The target is the cyclic-phosphate processing Receiver domain-containing protein from an unclassified Caudoviricetes phage.

Target sequence: MKIWVDDERPMPWTDGIRDITRIHATTSEEAIQWLEAWRRNNAQRDRPLGYMVDEVSLDHDLGGDDTGMKVLDWMIEHEVWPQELTIHTSNPPARKQMLAAANAEAPEWVNISVIYDHLKKEDSE

Starting nanobody, numbered sequentially along its chain: EVQLVESGGGLVQTGDSLRLSCAASGSTGIILIPAWFRQAPGKQRELVARVDILGYKDYADFAKVRFTISRDTAKQTVYLQMSSLRPEDTAVYYCAVLAVPGLYWGQGTQVTVSS

Structure prediction before any mutation:
Amino acid sequence: MKIWVDDERPMPWTDGIRDITRIHATTSEEAIQWLEAWRRNNAQRDRPLGYMVDEVSLDHDLGGDDTGMKVLDWMIEHEVWPQELTIHTSNPPARKQMLAAANAEAPEWVNISVIYDHLKKEDSE
Amino acid sequence: EVQLVESGGGLVQTGDSLRLSCAASGSTGIILIPAWFRQAPGKQRELVARVDILGYKDYADFAKVRFTISRDTAKQTVYLQMSSLRPEDTAVYYCAVLAVPGLYWGQGTQVTVSS
Repeated sequence: MKIWVDDERPMPWTDGIRDITRIHATTSEEAIQWLEAWRRNNAQRDRPLGYMVDEVSLDHDLGGDDTGMKVLDWMIEHEVWPQELTIHTSNPPARKQMLAAANAEAPEWVNISVIYDHLKKEDSE
Repeated sequence: EVQLVESGGGLVQTGDSLRLSCAASGSTGIILIPAWFRQAPGKQRELVARVDILGYKDYADFAKVRFTISRDTAKQTVYLQMSSLRPEDTAVYYCAVLAVPGLYWGQGTQVTVSS
């Protein structure tokens, strides 16, 4: 499951209607509901899996007082992490704050990256 | 583990209605997104409809007016009500669910619409 958290911009991956494994959340509350549902589903399995959500991509500014930082704080508190955590906000102070928090709290196996626009980050060397 | 069994397919005439059912069994998780897909001969599998945990229902353009997805959480069953069926709706219809660890598929049920 991949989650795109943005109040305005569409997912970069696929048409969401064609691929039910791609989630567009427009608020922090919606994103948290999806992460909570995933966590609860895994916990109810006879053998809970050790792997996490494939990707979460966060904008910061989600309209009004709502922010992607609320999603990151929830992930830190509940120890729910994706394989790939992407920060795609164009807000430089918020991007710096979110990167610092994610790098400090995320398990070592989490891949943390930044997208400077709505496209995925530059290809690595 | 989730297992999916579709039923309700068959041979019908243009203009008829059909109700497809998908019974989910196995692991006692929350099914995050139940969906219906279809595949006509020689074509790629395409989404028909989905419903998510937030209650949003999304339909392919061909299905928006004529088809309705619903779920019965108590029975762990997903339905596709199809009306005003046309020969171009002839396909194998698949139930799919997003759950942990990922996407699960049924074996499919054939729907054939004669002119």

Every structure and outcome here comes from computation rather than measurement, so real binding may differ.

The first round pairs I30→M with L32→W in the binder's CDR1. I30 rests on the target's R40 and hydrogen-bonds through its backbone to N41, while L32 lies against A37 and W38. The variant's affinity is estimated to be far below that of the starting design. No reliable pose emerges. Tryptophan may be too bulky beside this target helix, though methionine could share the blame.

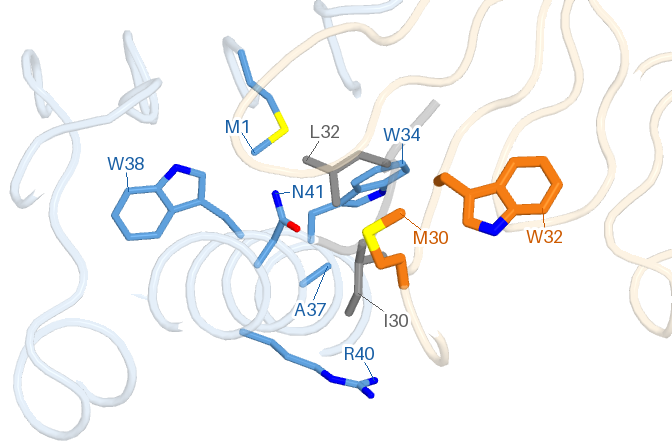
L32→W and I30→M near the target's A37, W38, R40 and N41, with old side chains gray, new ones orange and target residues blue. The close-ups each come from a single predicted structure, whose polar contacts are dashed; the description keeps to bonds found in a majority of the models.

Next come R50→S and I53→R in CDR2, where R50 touches the target's I20 and I53 touches W34. The pair is predicted to reduce affinity sharply, and the complex becomes uncertain. Losing arginine's reach and putting a charge on a hydrophobic contact are both plausible causes.

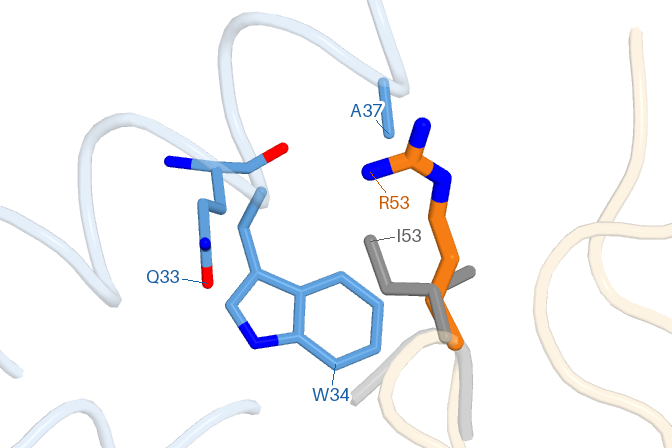
I53→R laid onto the earlier pose, beside the target's Q33, W34 and A37.

In CDR3, P101→L replaces a proline that only grazes the target's W38, R45 and L49. According to the prediction, this makes the binder much worse at holding the target, with no dependable pose. Since proline touches so little, its value may lie in stiffening the loop.

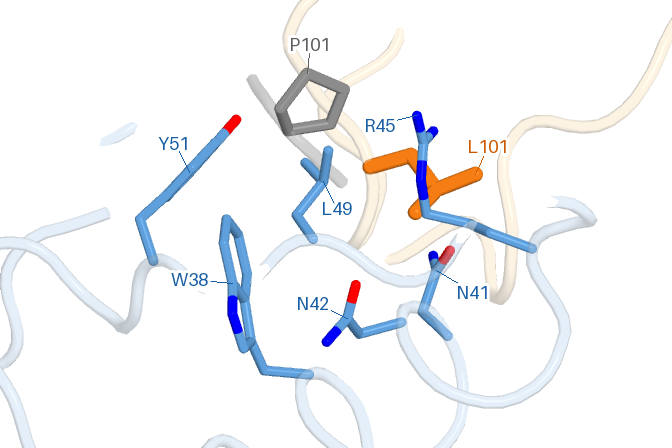
P101→L laid onto the earlier pose, near the target's W38, R45 and L49.

I33→F and I53→V change two binder residues that meet the target's W34, with I33 also touching I20. Introduce both and what you get is a steep decline in predicted binding. The binder finds no convincing placement. Phenylalanine could crowd one spot, or valine could underfill the other.

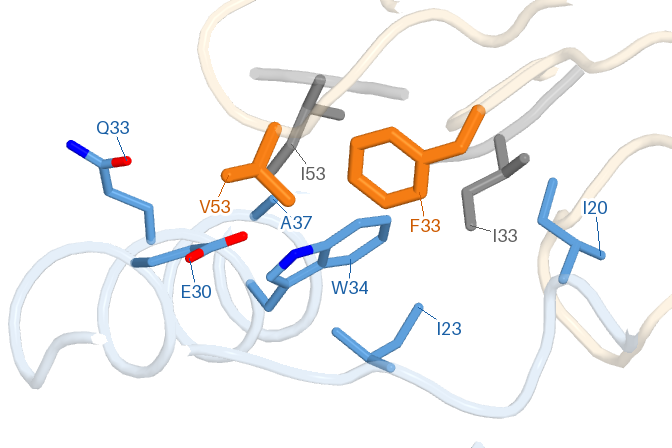
I33→F and I53→V around the target's I20 and W34.

D58→L alters a CDR2 residue with no steady contact, and L98→M a CDR3 residue lying on the target's M1 and T21. Affinity is estimated to be close to that of the starting design, which remains the working design. L58 still makes no steady contact and M98 keeps the same partners, as might be expected when one flexible hydrophobe replaces another.

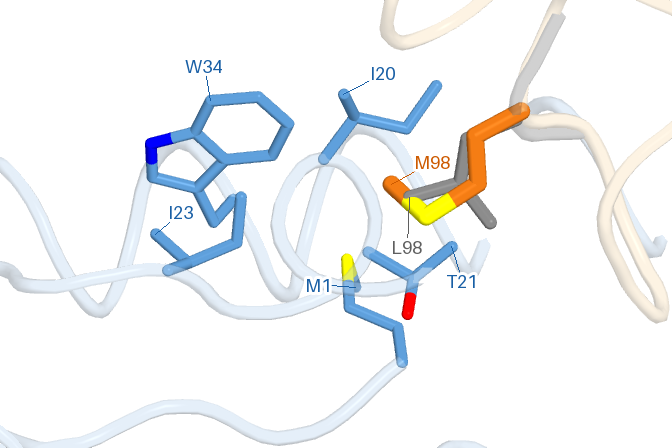
L98→M beside the target's M1 and T21.

The next round combines I53→F, on the target's W34, with Y56→K, at a CDR2 position that brushes E30. Together they enhance predicted affinity, and this becomes the working design. F53 spans W34 and A37, while K56 only skims H24. A broader ring against the helix could outweigh a few contacts lost elsewhere, but the lysine may also contribute.

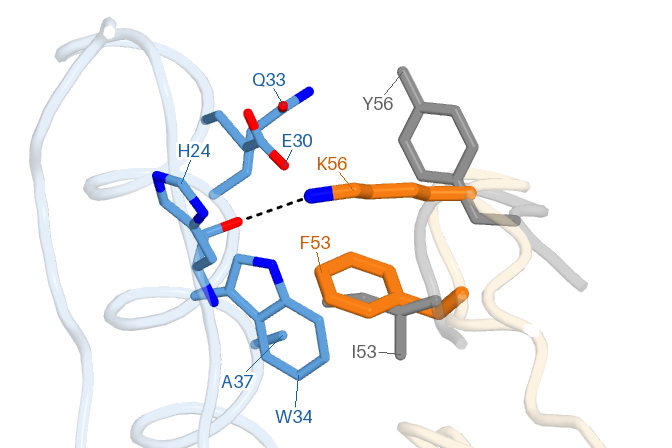
I53→F and Y56→K near the target's H24, E30, W34 and A37.

D52→G and F53→R replace CDR2 neighbors that both touch the target's W34, with F53 also covering A37. According to the prediction, the binder becomes far worse at holding the target, and its pose is unresolved. Glycine may loosen the loop, and arginine probably suits this hydrophobic patch poorly.

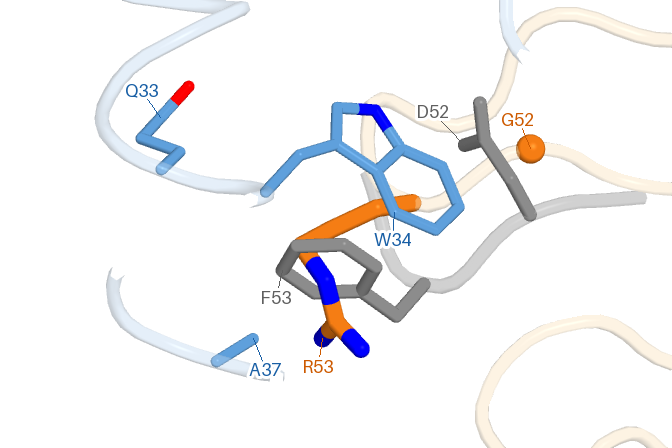
F53→R and D52→G laid onto the earlier pose, by the target's Q33, W34 and A37.

L103→V shortens a CDR3 side chain resting on the target's I20 and T21. Make this mutation and predicted binding improves, so it joins the working design. V103 keeps only I20, but the binder's L32 gains contact with W38 and its V100 with R45. The smaller residue may let the loops settle more snugly.

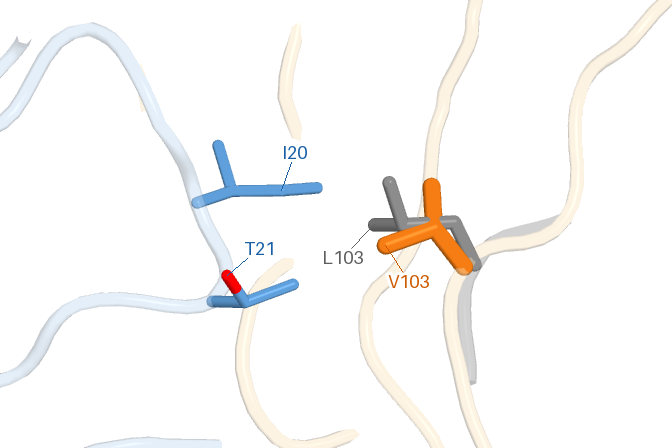
L103→V beside the target's I20 and T21.

A99→L enlarges a CDR3 residue that hardly reaches the target's W38. Estimated affinity stays close to that of the working design, and the mutation is not kept. L99 has no steady target contact, so its extra hydrophobic surface apparently goes unused.

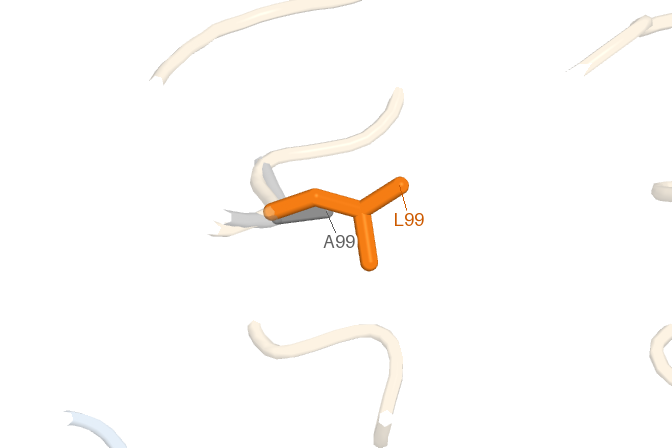
A99→L, with no target residue close enough to draw.

P101→N returns to the CDR3 proline, which now sits against the target's R45. The substitution is predicted to reduce affinity. Asparagine barely reaches R45, and the binder's I30 loses its backbone hydrogen bond to N41. As with leucine, the likely cost is the loop shape that proline enforces.

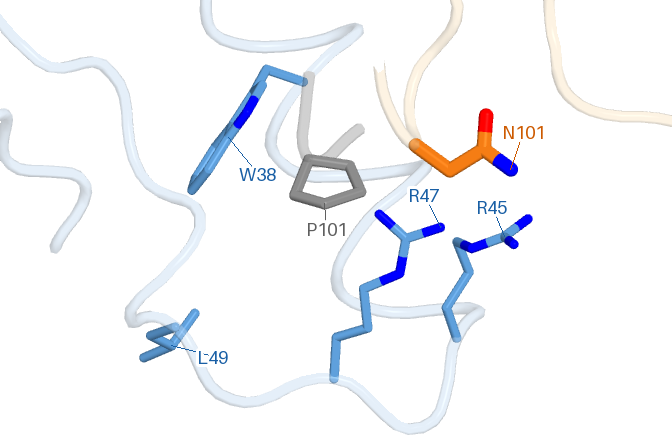
P101→N near the target's W38, R45 and L49.

T28→G changes a CDR1 residue that grazes the target's Q44, and R50→Y accompanies it. In the working design, R50 lies on I17 and I20 and hydrogen-bonds to the target backbone at I17, D19 and R22. The prediction has the binder holding the target less well. G28 still grazes Q44, while Y50 keeps only I20. A new salt bridge from the binder's D58 to the target's R18 apparently cannot replace arginine's hydrogen bonds.

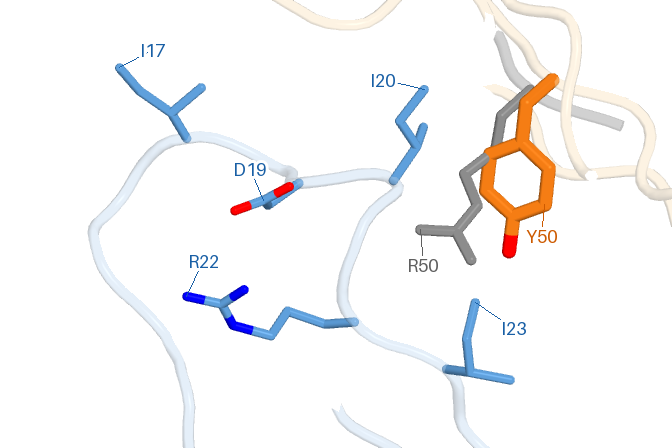
R50→Y beside the target's I17, D19, I20 and R22.

Next are I33→R and F53→L. The binder's I33 nestles among the target's I20, I23 and W34, and F53 covers Q33, W34 and A37. Introduce the pair and computed binding declines. L53 keeps the same partners. R33 hydrogen-bonds to the backbone of I20 and R22, but the binder's R50 loses its hold on both, suggesting that the arginines compete.

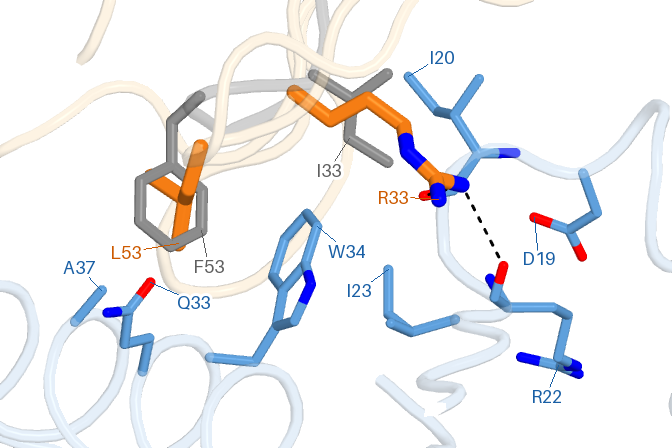
I33→R and F53→L near the target's I20, R22, W34 and A37.

L32→P replaces a leucine on the target's W34 and W38, while F53→Y adds a hydroxyl to the ring on Q33, W34 and A37. Affinity is estimated to be far below that of the working design, with no trustworthy pose. Proline may distort CDR1, though the hydroxyl could also hurt.

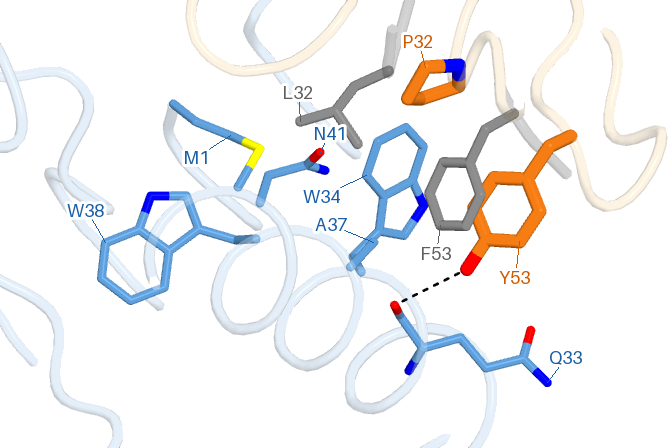
F53→Y and L32→P by the target's Q33, W34, A37 and W38.

I30→L changes the residue whose backbone bonds to the target's N41, and R50→V replaces the arginine that grips the I17 to R22 stretch. The pair greatly reduces predicted affinity. L30 preserves its bond, but V50 barely reaches R18 and I20. The short, nonpolar valine is the likelier culprit.

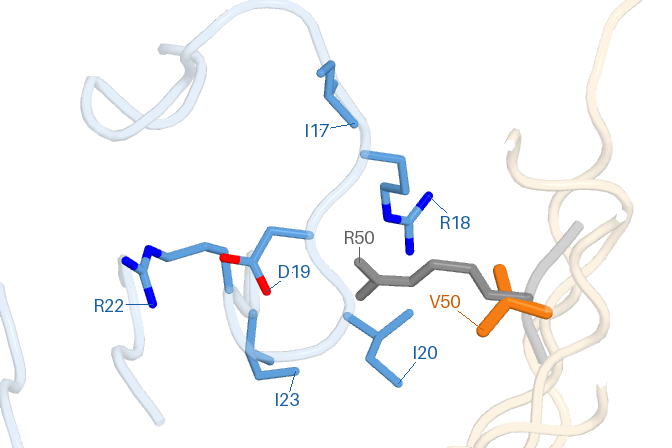
R50→V near the target's I17, R18, D19, I20 and R22.

K56→E reverses a charge that skims the target's H24, and L98→Y puts a ring where leucine meets M1, I20 and T21. According to the prediction, the binder holds the target much less well. E56 makes no steady contact. Y98 keeps leucine's partners and adds a hydrogen bond to W38, yet the binder's R50 trades its bonds to I17 and D19 for a bond to I20. Tyrosine may shift the fit, or the target's E30 may repel the glutamate.

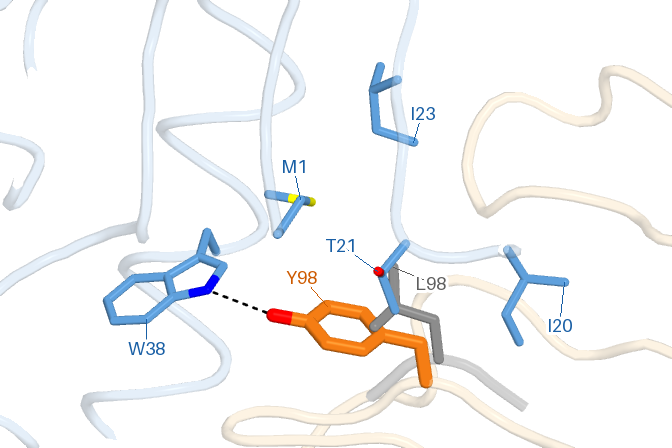
L98→Y among the target's M1, I20, T21 and W38.

R50→M and L98→S alter two residues on the target's I20, the first also bonding to nearby backbone and the second touching M1 and T21. Introduce them and predicted binding falls steeply. M50 retains only I20. S98 bonds to the I20 backbone but gives up M1 and T21. Methionine cannot supply arginine's hydrogen bonds, and serine probably leaves a gap.

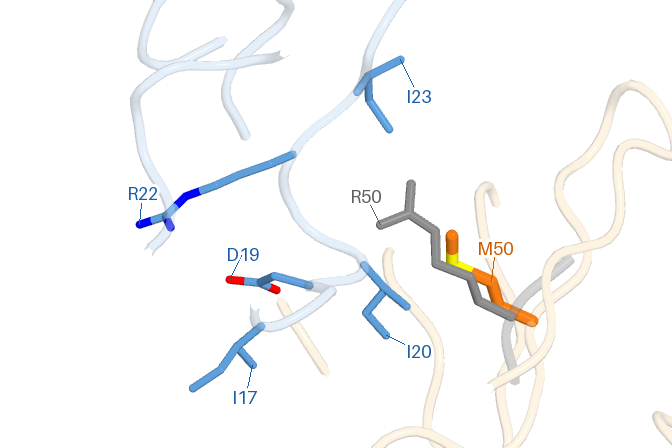
R50→M beside the target's I17, D19, I20 and R22.

R50→K keeps the positive charge facing the target's I17, D19 and R22, and comes with F53→Y on Q33, W34 and A37. Affinity is estimated to be much lower than the working design's. K50 touches only I20, and Y53 loses Q33. Charge alone seems insufficient, since lysine lacks arginine's fan of hydrogen-bond donors, though tyrosine's share is unknown.

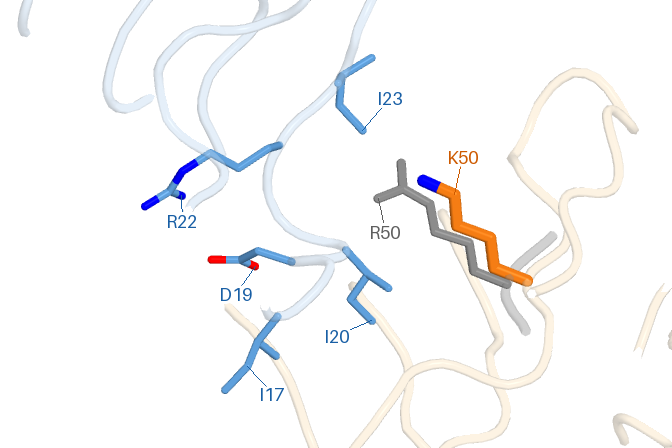
R50→K beside the target's I17, D19, I20 and R22.

L32→I reshapes the side chain on the target's W34 and W38, while A96→L enlarges a CDR3 residue that just brushes I20. The mutations are predicted to cut affinity severely, leaving no clear pose. Isoleucine's branch near the backbone may fit badly, or L96 may crowd the space around I20.

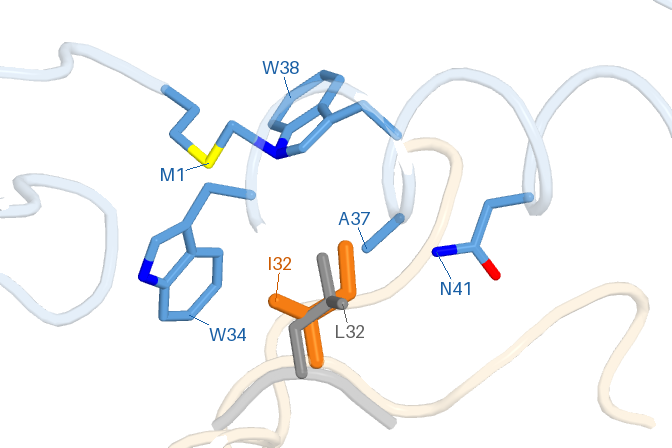
L32→I near the target's W34, A37 and W38.

In CDR1, I31→L changes a residue with no steady contact, and I33→V trims the one against the target's I20, I23 and W34. According to the prediction, the binder becomes better at holding the target, and both mutations are kept. L31 still makes no steady contact. V33 keeps I20 and W34 but loses I23, and the binder's framework L47 gains I17. The contacts do not clearly explain the improvement.

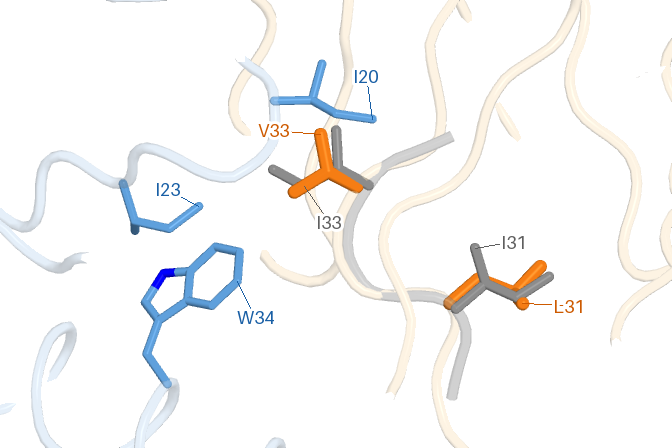
I33→V and I31→L near the target's I20, I23 and W34.

That variant is the best overall. It carries I31→L, I33→V, I53→F, Y56→K and L103→V, and is predicted to bind far better than the start, with a confidently modelled interface.

Final sequence: EVQLVESGGGLVQTGDSLRLSCAASGSTGILLVPAWFRQAPGKQRELVARVDFLGKKDYADFAKVRFTISRDTAKQTVYLQMSSLRPEDTAVYYCAVLAVPGVYWGQGTQVTVSS

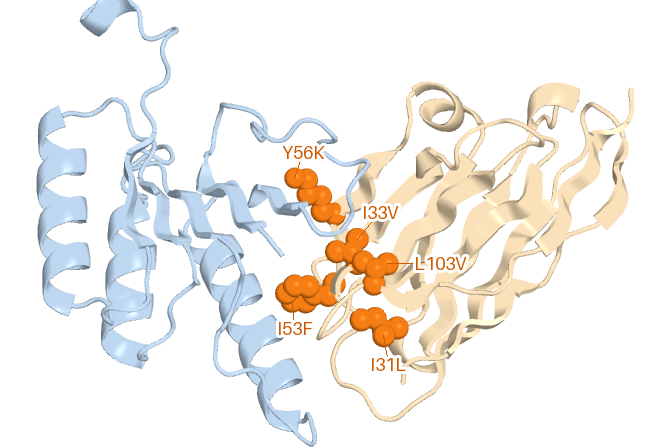
The final complex, with the target pale blue, the binder pale orange and side chains that differ from the start as orange spheres.

The predictions favor a binder that surrounds the target's I20 with hydrophobic side chains: compact ones at 33, 35 and 103, leucine or perhaps methionine at 98, and the framework's F37. Beside them, they favor arginine at 50, bonding to the target backbone at I17, D19 and R22. Every variant that replaces it does worse, although each carries a second mutation.

Along the target's helix, the preference is for leucine at 32 and phenylalanine at 53 against W34, with V100 covering W38, N41, N42 and R45, and proline at 101 probably holding that loop in shape. The binder's backbone at 29 and 30 adds hydrogen bonds to the target's Q44 and N41.

The clearest thing to avoid is replacing P101. Paired mutations also argue against large residues at 33 and arginine or tyrosine at 53. Overall, the predictions favor small refinements in hydrophobic fit over new polar contacts that come at the expense of R50's hydrogen bonds.